# Designing an antibody Fv against a bacterial DUF4399 domain-containing protein

Target sequence: MAACSGEPAARAVILQPADGDTLGTEVRVVLGAEGVEVVAADGQRVAGRGHHHLFIDTDPTPPGAPIPAGVPGIVHLGTGVGEWTASGLAPGEHRIIAVLAYGDHTPMEGVATDTVRVVVR

Starting Fv (heavy chain H:, light chain L:, each numbered sequentially): VH: EVQLVESGAEVKKPGSSVKVSCKASGGSFSYYLYSWVRQAPGQGLEWMGGIIPITGKTNYAQKFQGRVTITADRSTSTVYMELSGLRSEDTAVYYCARLGFGDSDDDEDLWGRGTLVTVSS VL: QSVLTQPPSASGTPGQRVTISCSGSSSNIGIYDVYWYQQLPGTAPKLLIYRNNNRPSGVPDRFSGSKSGTSASLAISGLRSEDEADYYCATWDRKTPTVVFGGGTKLTVL

Here is the predicted structure of the unmutated complex.
């Protein structure tokens, strides 16, 4: 056989919510990954392995350095889960950006982010 | 397990400065927000400021702006707080803390045991 | 004056339920999650409730938190003498922009 079709570009994916959704005060975020194996953070940089982060109403930090922890609007999903529920969001528009990072929390090079905008009522 | 250990108690004269250290052991250091929180005798908790060691970015409560300097030494996993122009009102227990205000599925809040700084003539 | 307002004291008898309020504003509790700390006499504060209503491992389920609008509440059911402590709410404030603590509530168990 010819090789399988070309591999999809590596990227983070926000499966829920959809861009433009109107939601209640609890926003369930469901995440996927294409071209990346999602694993628990282990402090290591391993090609093709990472874990999810979310930036809620804040810009992603510059690449090349670990994503800060303990900062409002920055969510670390270091156990390798692909789901998180934001609660307490004010009514109005919110932006959610999904970023995959290596086990050392540095954003993965060549892995696209994903962004949705939602309205909380 | 991650622990935060502050330097020992100090007695200072009015008008002098104090520099308290906080060593983090175990776990990652560089990307967490580290805070200094003080508590005067019989009083509540008062956040003074914090630092993200990997970026060196600091944030200070307005009350302490101009008197407090927070620094980090990544090679020793140590955060420092220096308070200048000491007055008797600065007598307090000074805590080093890693406050979990960024959301994470695997992080916990950490506090040192505190160190007493006494300002007396 | 604390940015977050708590009653300075609360009391109850063993077995009863007590609540401690924390009032803030649209620049803090209205947009950020609330954290509760327990401080036993002579000790550092200990995280009791995180992200409004979650308990860390080891915190009994008789401690619960809630948030509505610009206010938060800590509830302690089945009150015990070891619950006698100071309790602080905390969150981020966008305007200052800093971490802010409530003034604290001294809980007495009668």
């Amino acid at each position: 056989m010819a090789a399988c079709s070309g591999e999809p570009a590596a990227r983070a994916v926000i499966l829920q919510p959809a861009d433009g959704d109107t939601l209640g005060t609890e926003v369930r975020v469901v995440l996927g990954a294409e071209g990346v194996e999602v694993v628990a953070a282990d402090g290591q940089r391993v090609a093709g392995r990472g874990h999810h982060h979310l930036f809620i109403d804040t810009d992603p930090t510059p690449p090349g350095a670990p994503i800060p922890a303990g900062v409002p609007g920055i969510v670390h999903l270091g156990t390798g889960v692909g789901e998180w529920t934001a609660s307490g969001l004010a009514p109005g528009e919110h932006r959610i950006i999904a970023v995959l990072a290596y086990g050392d929390h540095t954003p993965m090079e060549g892995v696209a982010t994903d962004t949705v905008r939602v309205v909380v009522r | 397990e991650v622990q935060l250990v502050e330097s020992g108690a100090e007695v200072k004269k009015p008008g002098s400065s104090v520099k308290v250290s906080c060593k983090a052991s175990g776990g990652s250091f560089s990307y967490y927000l580290y805070s200094w929180v003080r508590q005067a005798p019989g009083q509540g908790l008062e956040w003074m400021g914090g630092i993200i060691p990997i970026t060196g970015k600091t944030n200070y409560a307005q009350k302490f702006q101009g008197r407090v300097t927070i620094t980090a030494d990544r090679s020793t996993s140590t955060v420092y707080m220096e308070l200048s122009g000491l007055r008797s009102e600065d007598t307090a227990v000074y805590y080093c803390a890693r406050l979990g205000f960024g959301d994470s599925d695997d992080d916990e809040d950490l506090w040192g045991r505190g160190t007493l700084v006494t300002v007396s003539s | 004056q604390s940015v977050l307002t708590q009653p300075p004291s609360a009391s109850g008898t063993p077995g009863q339920r007590v609540t401690i309020s924390c009032s803030g504003s649209s620049s803090n509790i209205g947009i950020y999650d609330v954290y509760w700390y327990q401080q036993l006499p002579g000790t550092a504060p200990k995280l009791l409730i995180y992200r409004n209503n979650n308990r860390p491992s080891g915190v009994p389920d008789r401690f619960s938190g809630s948030k509505s609008g610009t206010s938060a509440s800590l509830a302690i059911s089945g009150l015990r003498s070891e619950d006698e402590a100071d309790y602080y709410c905390a969150t981020w404030d966008r305007k200052t922009p800093t971490v802010v603590f409530g003034g604290g509530t001294k809980l007495t168990v009668l």

All complexes described here are computer models, so every binding outcome is a prediction rather than a measurement.

## 1. Candidate H:L33Y

H:L33Y is predicted to be neutral. In CDR-H1, H:Leu33 makes a backbone hydrogen bond with target Ala69 and rests against Gly70 (unprefixed residues are the target's). Tyrosine keeps the bond but loses that packing, and H:Tyr31 stops packing against His76. Those contacts appear dispensable, and leucine stays.

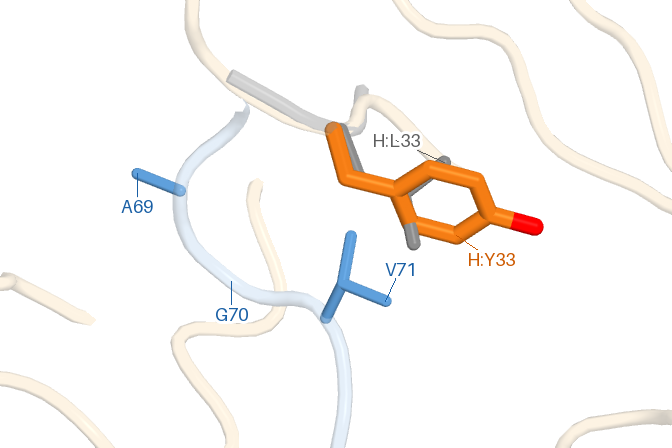
H:L33Y near Ala69, Gly70 and Val71, with the old side chain gray, the new one orange and target residues blue. Only one of the repeated predictions is pictured each time, with dashes for its possible hydrogen bonds; only those that persist from model to model count as bonds in the text.

## 2. Candidate H:Y31F

H:Y31F gives a predicted loss. H:Tyr31, in CDR-H1, lies against the Pro66–Ala69 loop, His76 and His105, hydrogen-bonding to His105 and, backbone to backbone, to Ala69. Phenylalanine lacks the hydroxyl, so a ring this large may need a polar anchor here, but the mutant has no reliable placement from which to check.

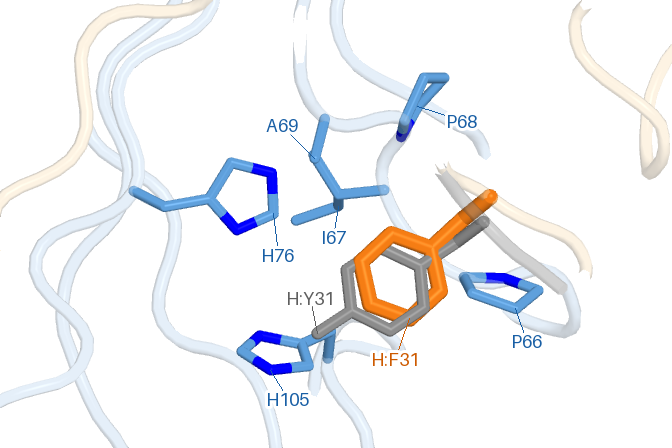
H:Y31F with Pro66–Ala69, His76 and His105.

## 3. Candidate H:Y32K

For H:Y32K, the prediction is essentially no change. The CDR-H1 tyrosine packs against Ala69, whereas lysine only grazes it, and H:Tyr31 loses its packing with Pro68. The ring at H:32 seems to contribute little, though with nothing gained it is retained.

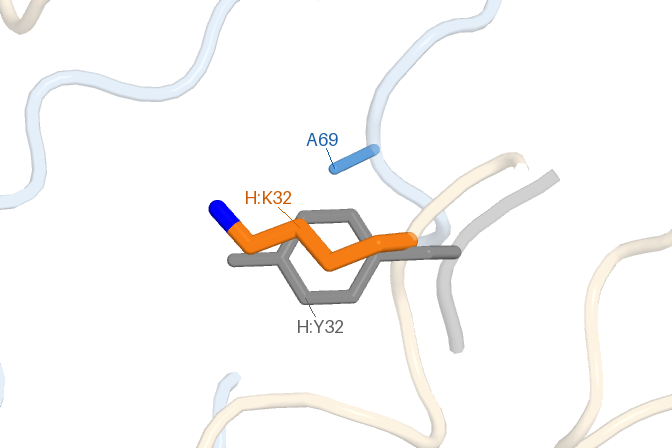
H:Y32K beside Ala69.

## 4. Candidate H:L33I

H:L33I is predicted to be deleterious. The model cannot place this complex with confidence, leaving the fate of the Ala69 bond and Gly70 packing unknown. Unlike leucine and tyrosine, isoleucine branches right beside the backbone, which may disturb the geometry that bond needs.

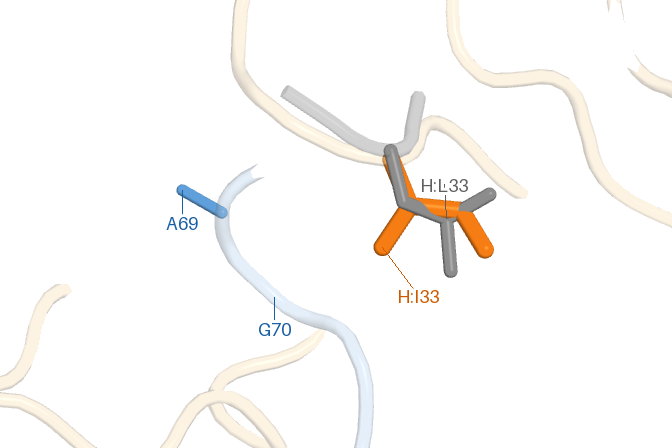
H:L33I with Ala69 and Gly70.

## 5. Candidate H:Y31S

A predicted loss follows from H:Y31S, and no dependable binding arrangement emerges. Serine has a hydroxyl but is probably too short to reach His105 as tyrosine does, and it offers little nonpolar surface to the target loop.

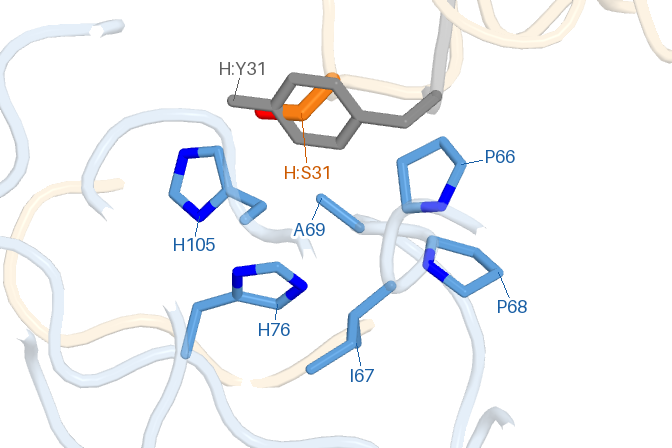
H:Y31S with Pro66–Ala69, His76 and His105.

## 6. Candidate H:D103R

H:D103R is predicted to be deleterious. In CDR-H3, H:Asp103 pairs its backbone with the target strand at Ile74 and His76 and packs against Trp84. Arginine's length and positive charge may suit this spot poorly, although the mutant's docking is too uncertain to tell.

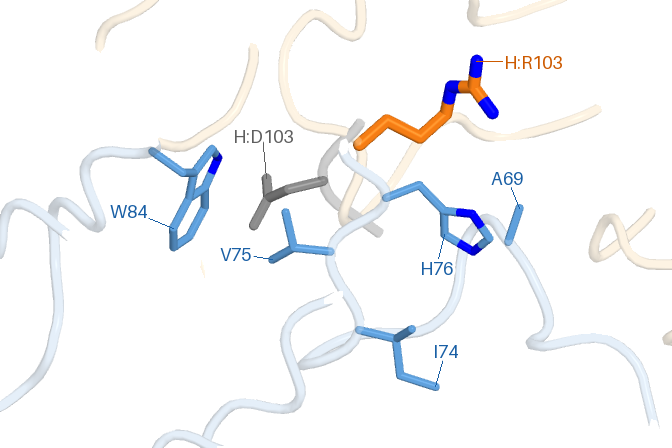
H:D103R with Ile74–His76 and Trp84.

## 7. Candidate H:G100E/H:D103H

H:G100E/H:D103H brings a large predicted gain. Both sites are in CDR-H3. H:His103 preserves the strand pairing and Trp84 contact and adds packing against Val75, plausibly because a compact ring suits these hydrophobic neighbors better than a carboxylate. H:Glu100 brushes Gly70, where glycine had no stable contact, while H:Leu33 loses its Gly70 packing. Neither mutation can be credited alone, and both enter the best design so far.

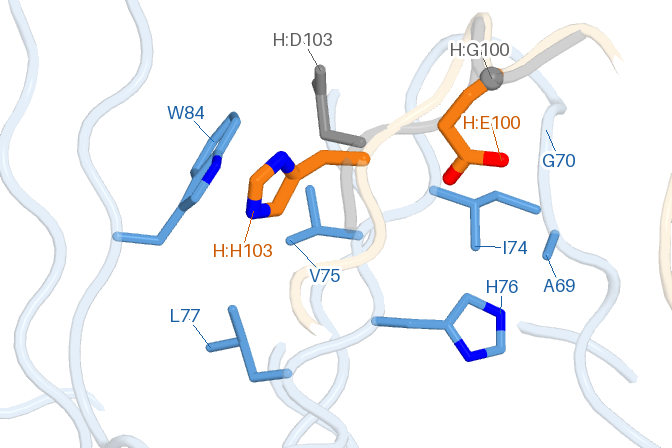
H:G100E/H:D103H with Gly70, Ile74–Leu77 and Trp84.

## 8. Candidate H:F101Y

With H:F101Y, the predicted loss is large. H:Phe101 in CDR-H3 packs against Pro72, whereas tyrosine only skims Gly70, Val71 and Pro72. Aromatic rings sit well on proline, and the extra hydroxyl may keep this one from seating properly.

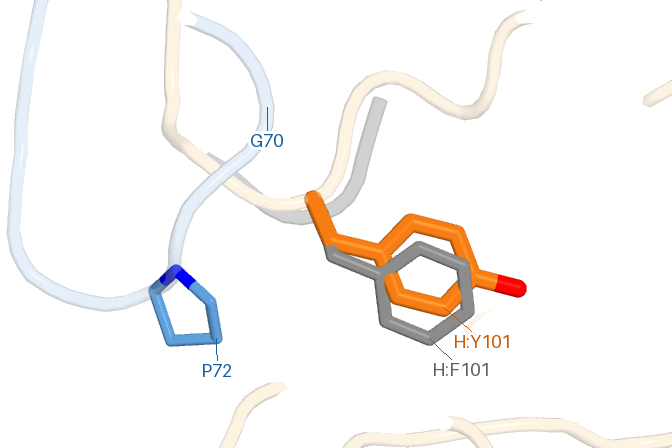
H:F101Y with Gly70 and Pro72.

## 9. Candidate L:D33N

L:D33N is predicted to be beneficial and is carried forward. This CDR-L1 aspartate lies at the fringe of Ser87, and asparagine lightly meets both Ser87 and Gly88. Elsewhere, H:Asp105 gains packing against Gly78 but loses Leu77 packing, its backbone bond with His76 and a hydrogen bond to Thr79. Removing a charge may help, but the contacts do not explain the gain.

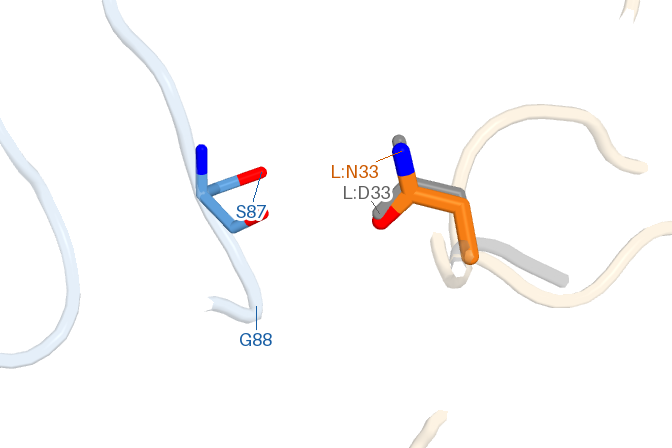
L:D33N near Ser87 and Gly88.

## 10. Candidate H:Y31I

H:Y31I yields a predicted gain and joins the best design so far. Isoleucine keeps the Ala69 backbone bond and packs against Ala69 and His105, giving up Pro66, Pro68, His76 and the hydrogen bond to His105. That bond is therefore not essential here. A compact hydrophobic group may fit better than phenylalanine and cover more than serine, although those were tried before the CDR-H3 and CDR-L1 mutations.

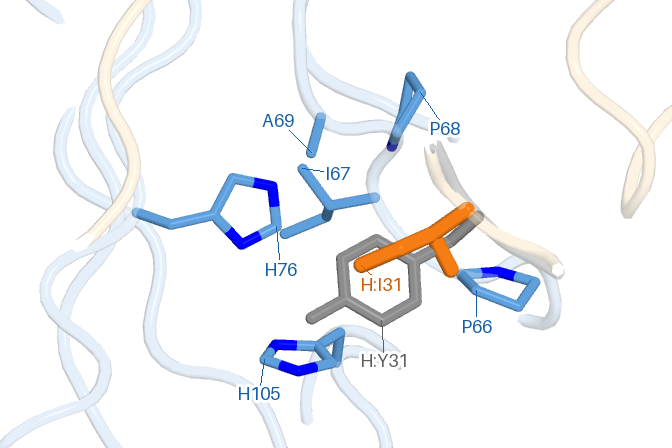
H:Y31I with Pro66–Ala69, His76 and His105.

## 11. Candidate H:L33P

H:L33P is predicted to be strongly deleterious, and the complex has no trustworthy placement. Leucine supplies a backbone bond to Ala69, whereas proline has no amide hydrogen and restricts the chain's shape. Like the isoleucine result at H:33, this suggests that backbone geometry matters here.

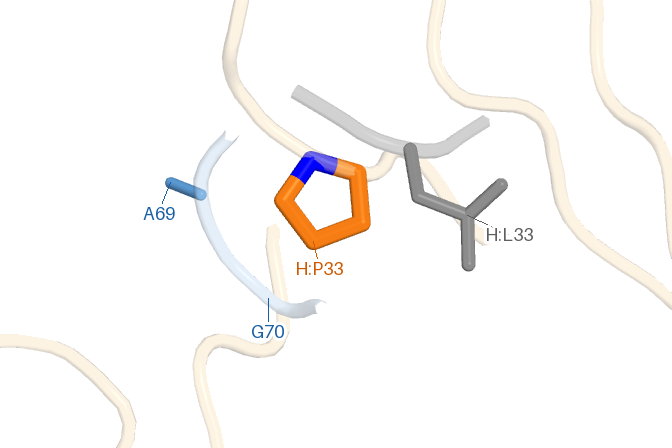
H:L33P with Ala69 and Gly70.

## 12. Candidate H:I31F/H:L99D

A large predicted loss accompanies H:I31F/H:L99D, again without a settled binding mode. Phenylalanine replaces the isoleucine that fits against Ala69 and His105, while aspartate puts a charge at a CDR-H3 site whose leucine only grazes Gly70. Phenylalanine fared poorly at H:31 before, but either mutation could be responsible.

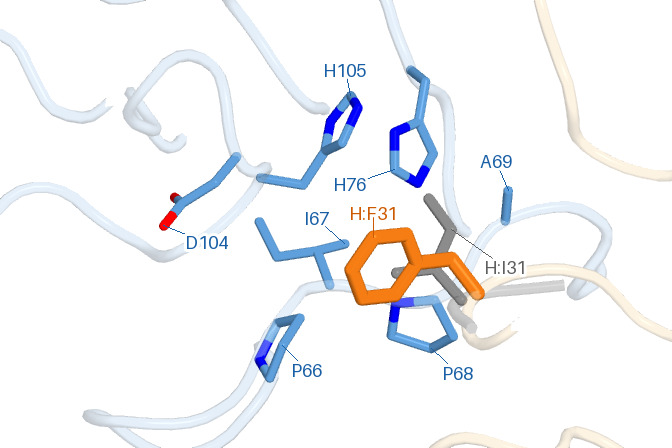
H:I31F with Pro66–Ala69, His76 and His105.

## 13. Candidate H:F101M/L:N52G

H:F101M/L:N52G produces a large predicted loss. H:Phe101 has a backbone bond with Gly70 and packs against Pro72, while L:Asn52 in CDR-L2 lightly touches Ser87 and Gly88. Neither replacement holds a stable contact, and the binder shifts.

H:His103 loses its Ile74 bond and Val75 packing and meets Val71 and Pro72 instead. H:Ile31 picks up Pro66, and H:Glu100 loses a hydrogen bond it now makes to the Gly70 backbone in the best design so far. Losing the ring is a plausible cause, though the mutations are not separated.

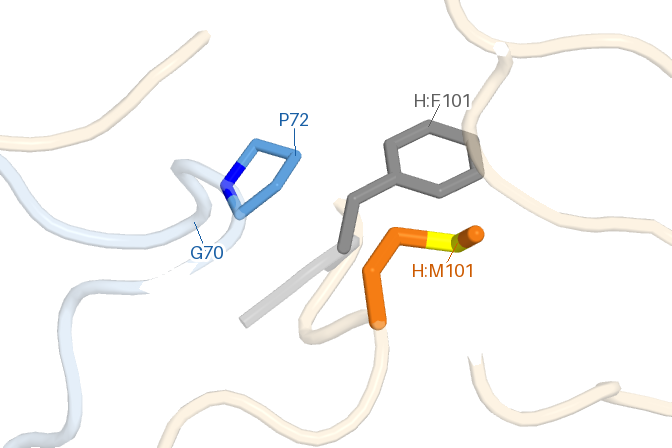
H:F101M with Gly70 and Pro72.

## 14. Candidate H:I54V/H:T55Y/L:P97N

H:I54V/H:T55Y/L:P97N is predicted to be beneficial, and all three are kept. In CDR-H2, valine maintains isoleucine's packing against Pro66. Where threonine had no lasting contact, H:Tyr55 packs against Ala65 and Pro68 and hydrogen-bonds to the Pro66 backbone. In CDR-L3, neither proline nor asparagine engages the target steadily. H:Asp105 also recovers its His76, Leu77 and Thr79 interactions. Tyrosine's ring and hydroxyl suit a proline-rich loop and may explain the gain, but no candidate isolates it.

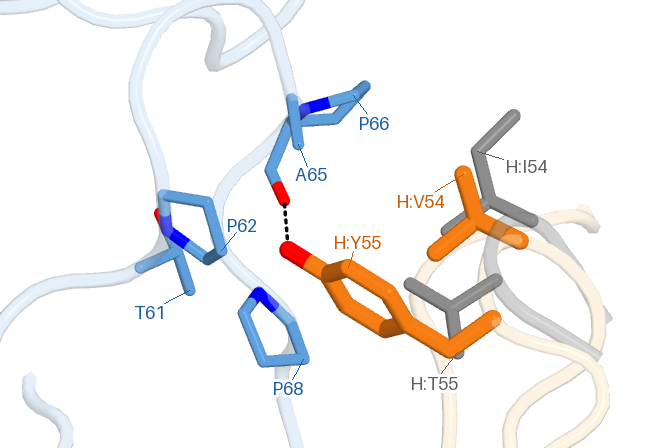
H:I54V/H:T55Y with Ala65, Pro66 and Pro68.

## The best design overall

The best design carries H:Y31I/H:I54V/H:T55Y/H:G100E/H:D103H/L:D33N/L:P97N, with a large predicted gain over the start and a confidently modeled interface.

Final sequence: VH: EVQLVESGAEVKKPGSSVKVSCKASGGSFSIYLYSWVRQAPGQGLEWMGGIIPVYGKTNYAQKFQGRVTITADRSTSTVYMELSGLRSEDTAVYYCARLEFGHSDDDEDLWGRGTLVTVSS VL: QSVLTQPPSASGTPGQRVTISCSGSSSNIGIYNVYWYQQLPGTAPKLLIYRNNNRPSGVPDRFSGSKSGTSASLAISGLRSEDEADYYCATWDRKTNTVVFGGGTKLTVL

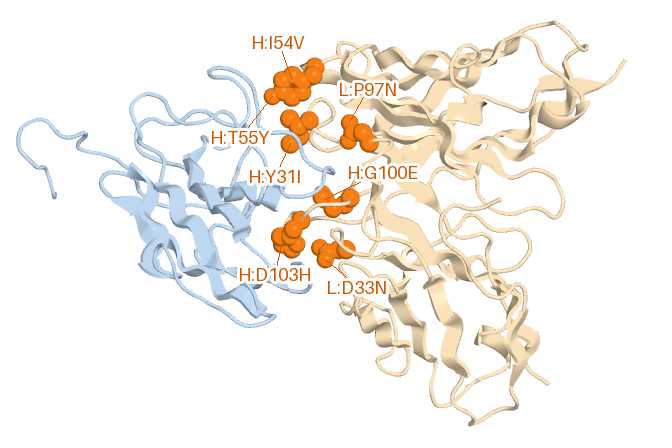
The final complex, with the target pale blue, the binder pale orange and side chains that differ from the start as orange spheres.

## What this target wants from a binder

The predictions favor backbone hydrogen bonding along the target's Ala69–His76 stretch: H:31 and H:33 to Ala69, H:101 to Gly70, H:102 to Val71, H:103 to Ile74 and His76, and H:105 to His76. H:Asp105 extends this with hydrogen bonds to Gly78 and Thr79.

Around that scaffold, they favor hydrophobic and aromatic packing: isoleucine at H:31 against His105, leucine at H:33 against Gly70, and phenylalanine at H:101 against Pro72, which L:Tyr32 and L:Trp92 also contact. Histidine at H:103, against Val75 and Trp84, is favored together with glutamate at H:100. Tyrosine at H:55, against Ala65–Pro68, is favored as part of a triple mutation. At the edge, uncharged asparagine is preferred to aspartate at L:33.

The models argue against phenylalanine or serine at H:31, isoleucine or proline at H:33, tyrosine at H:101 and arginine at H:103. H:L99D, H:F101M and L:N52G also merit caution, though each appears only in a double mutant with a predicted loss.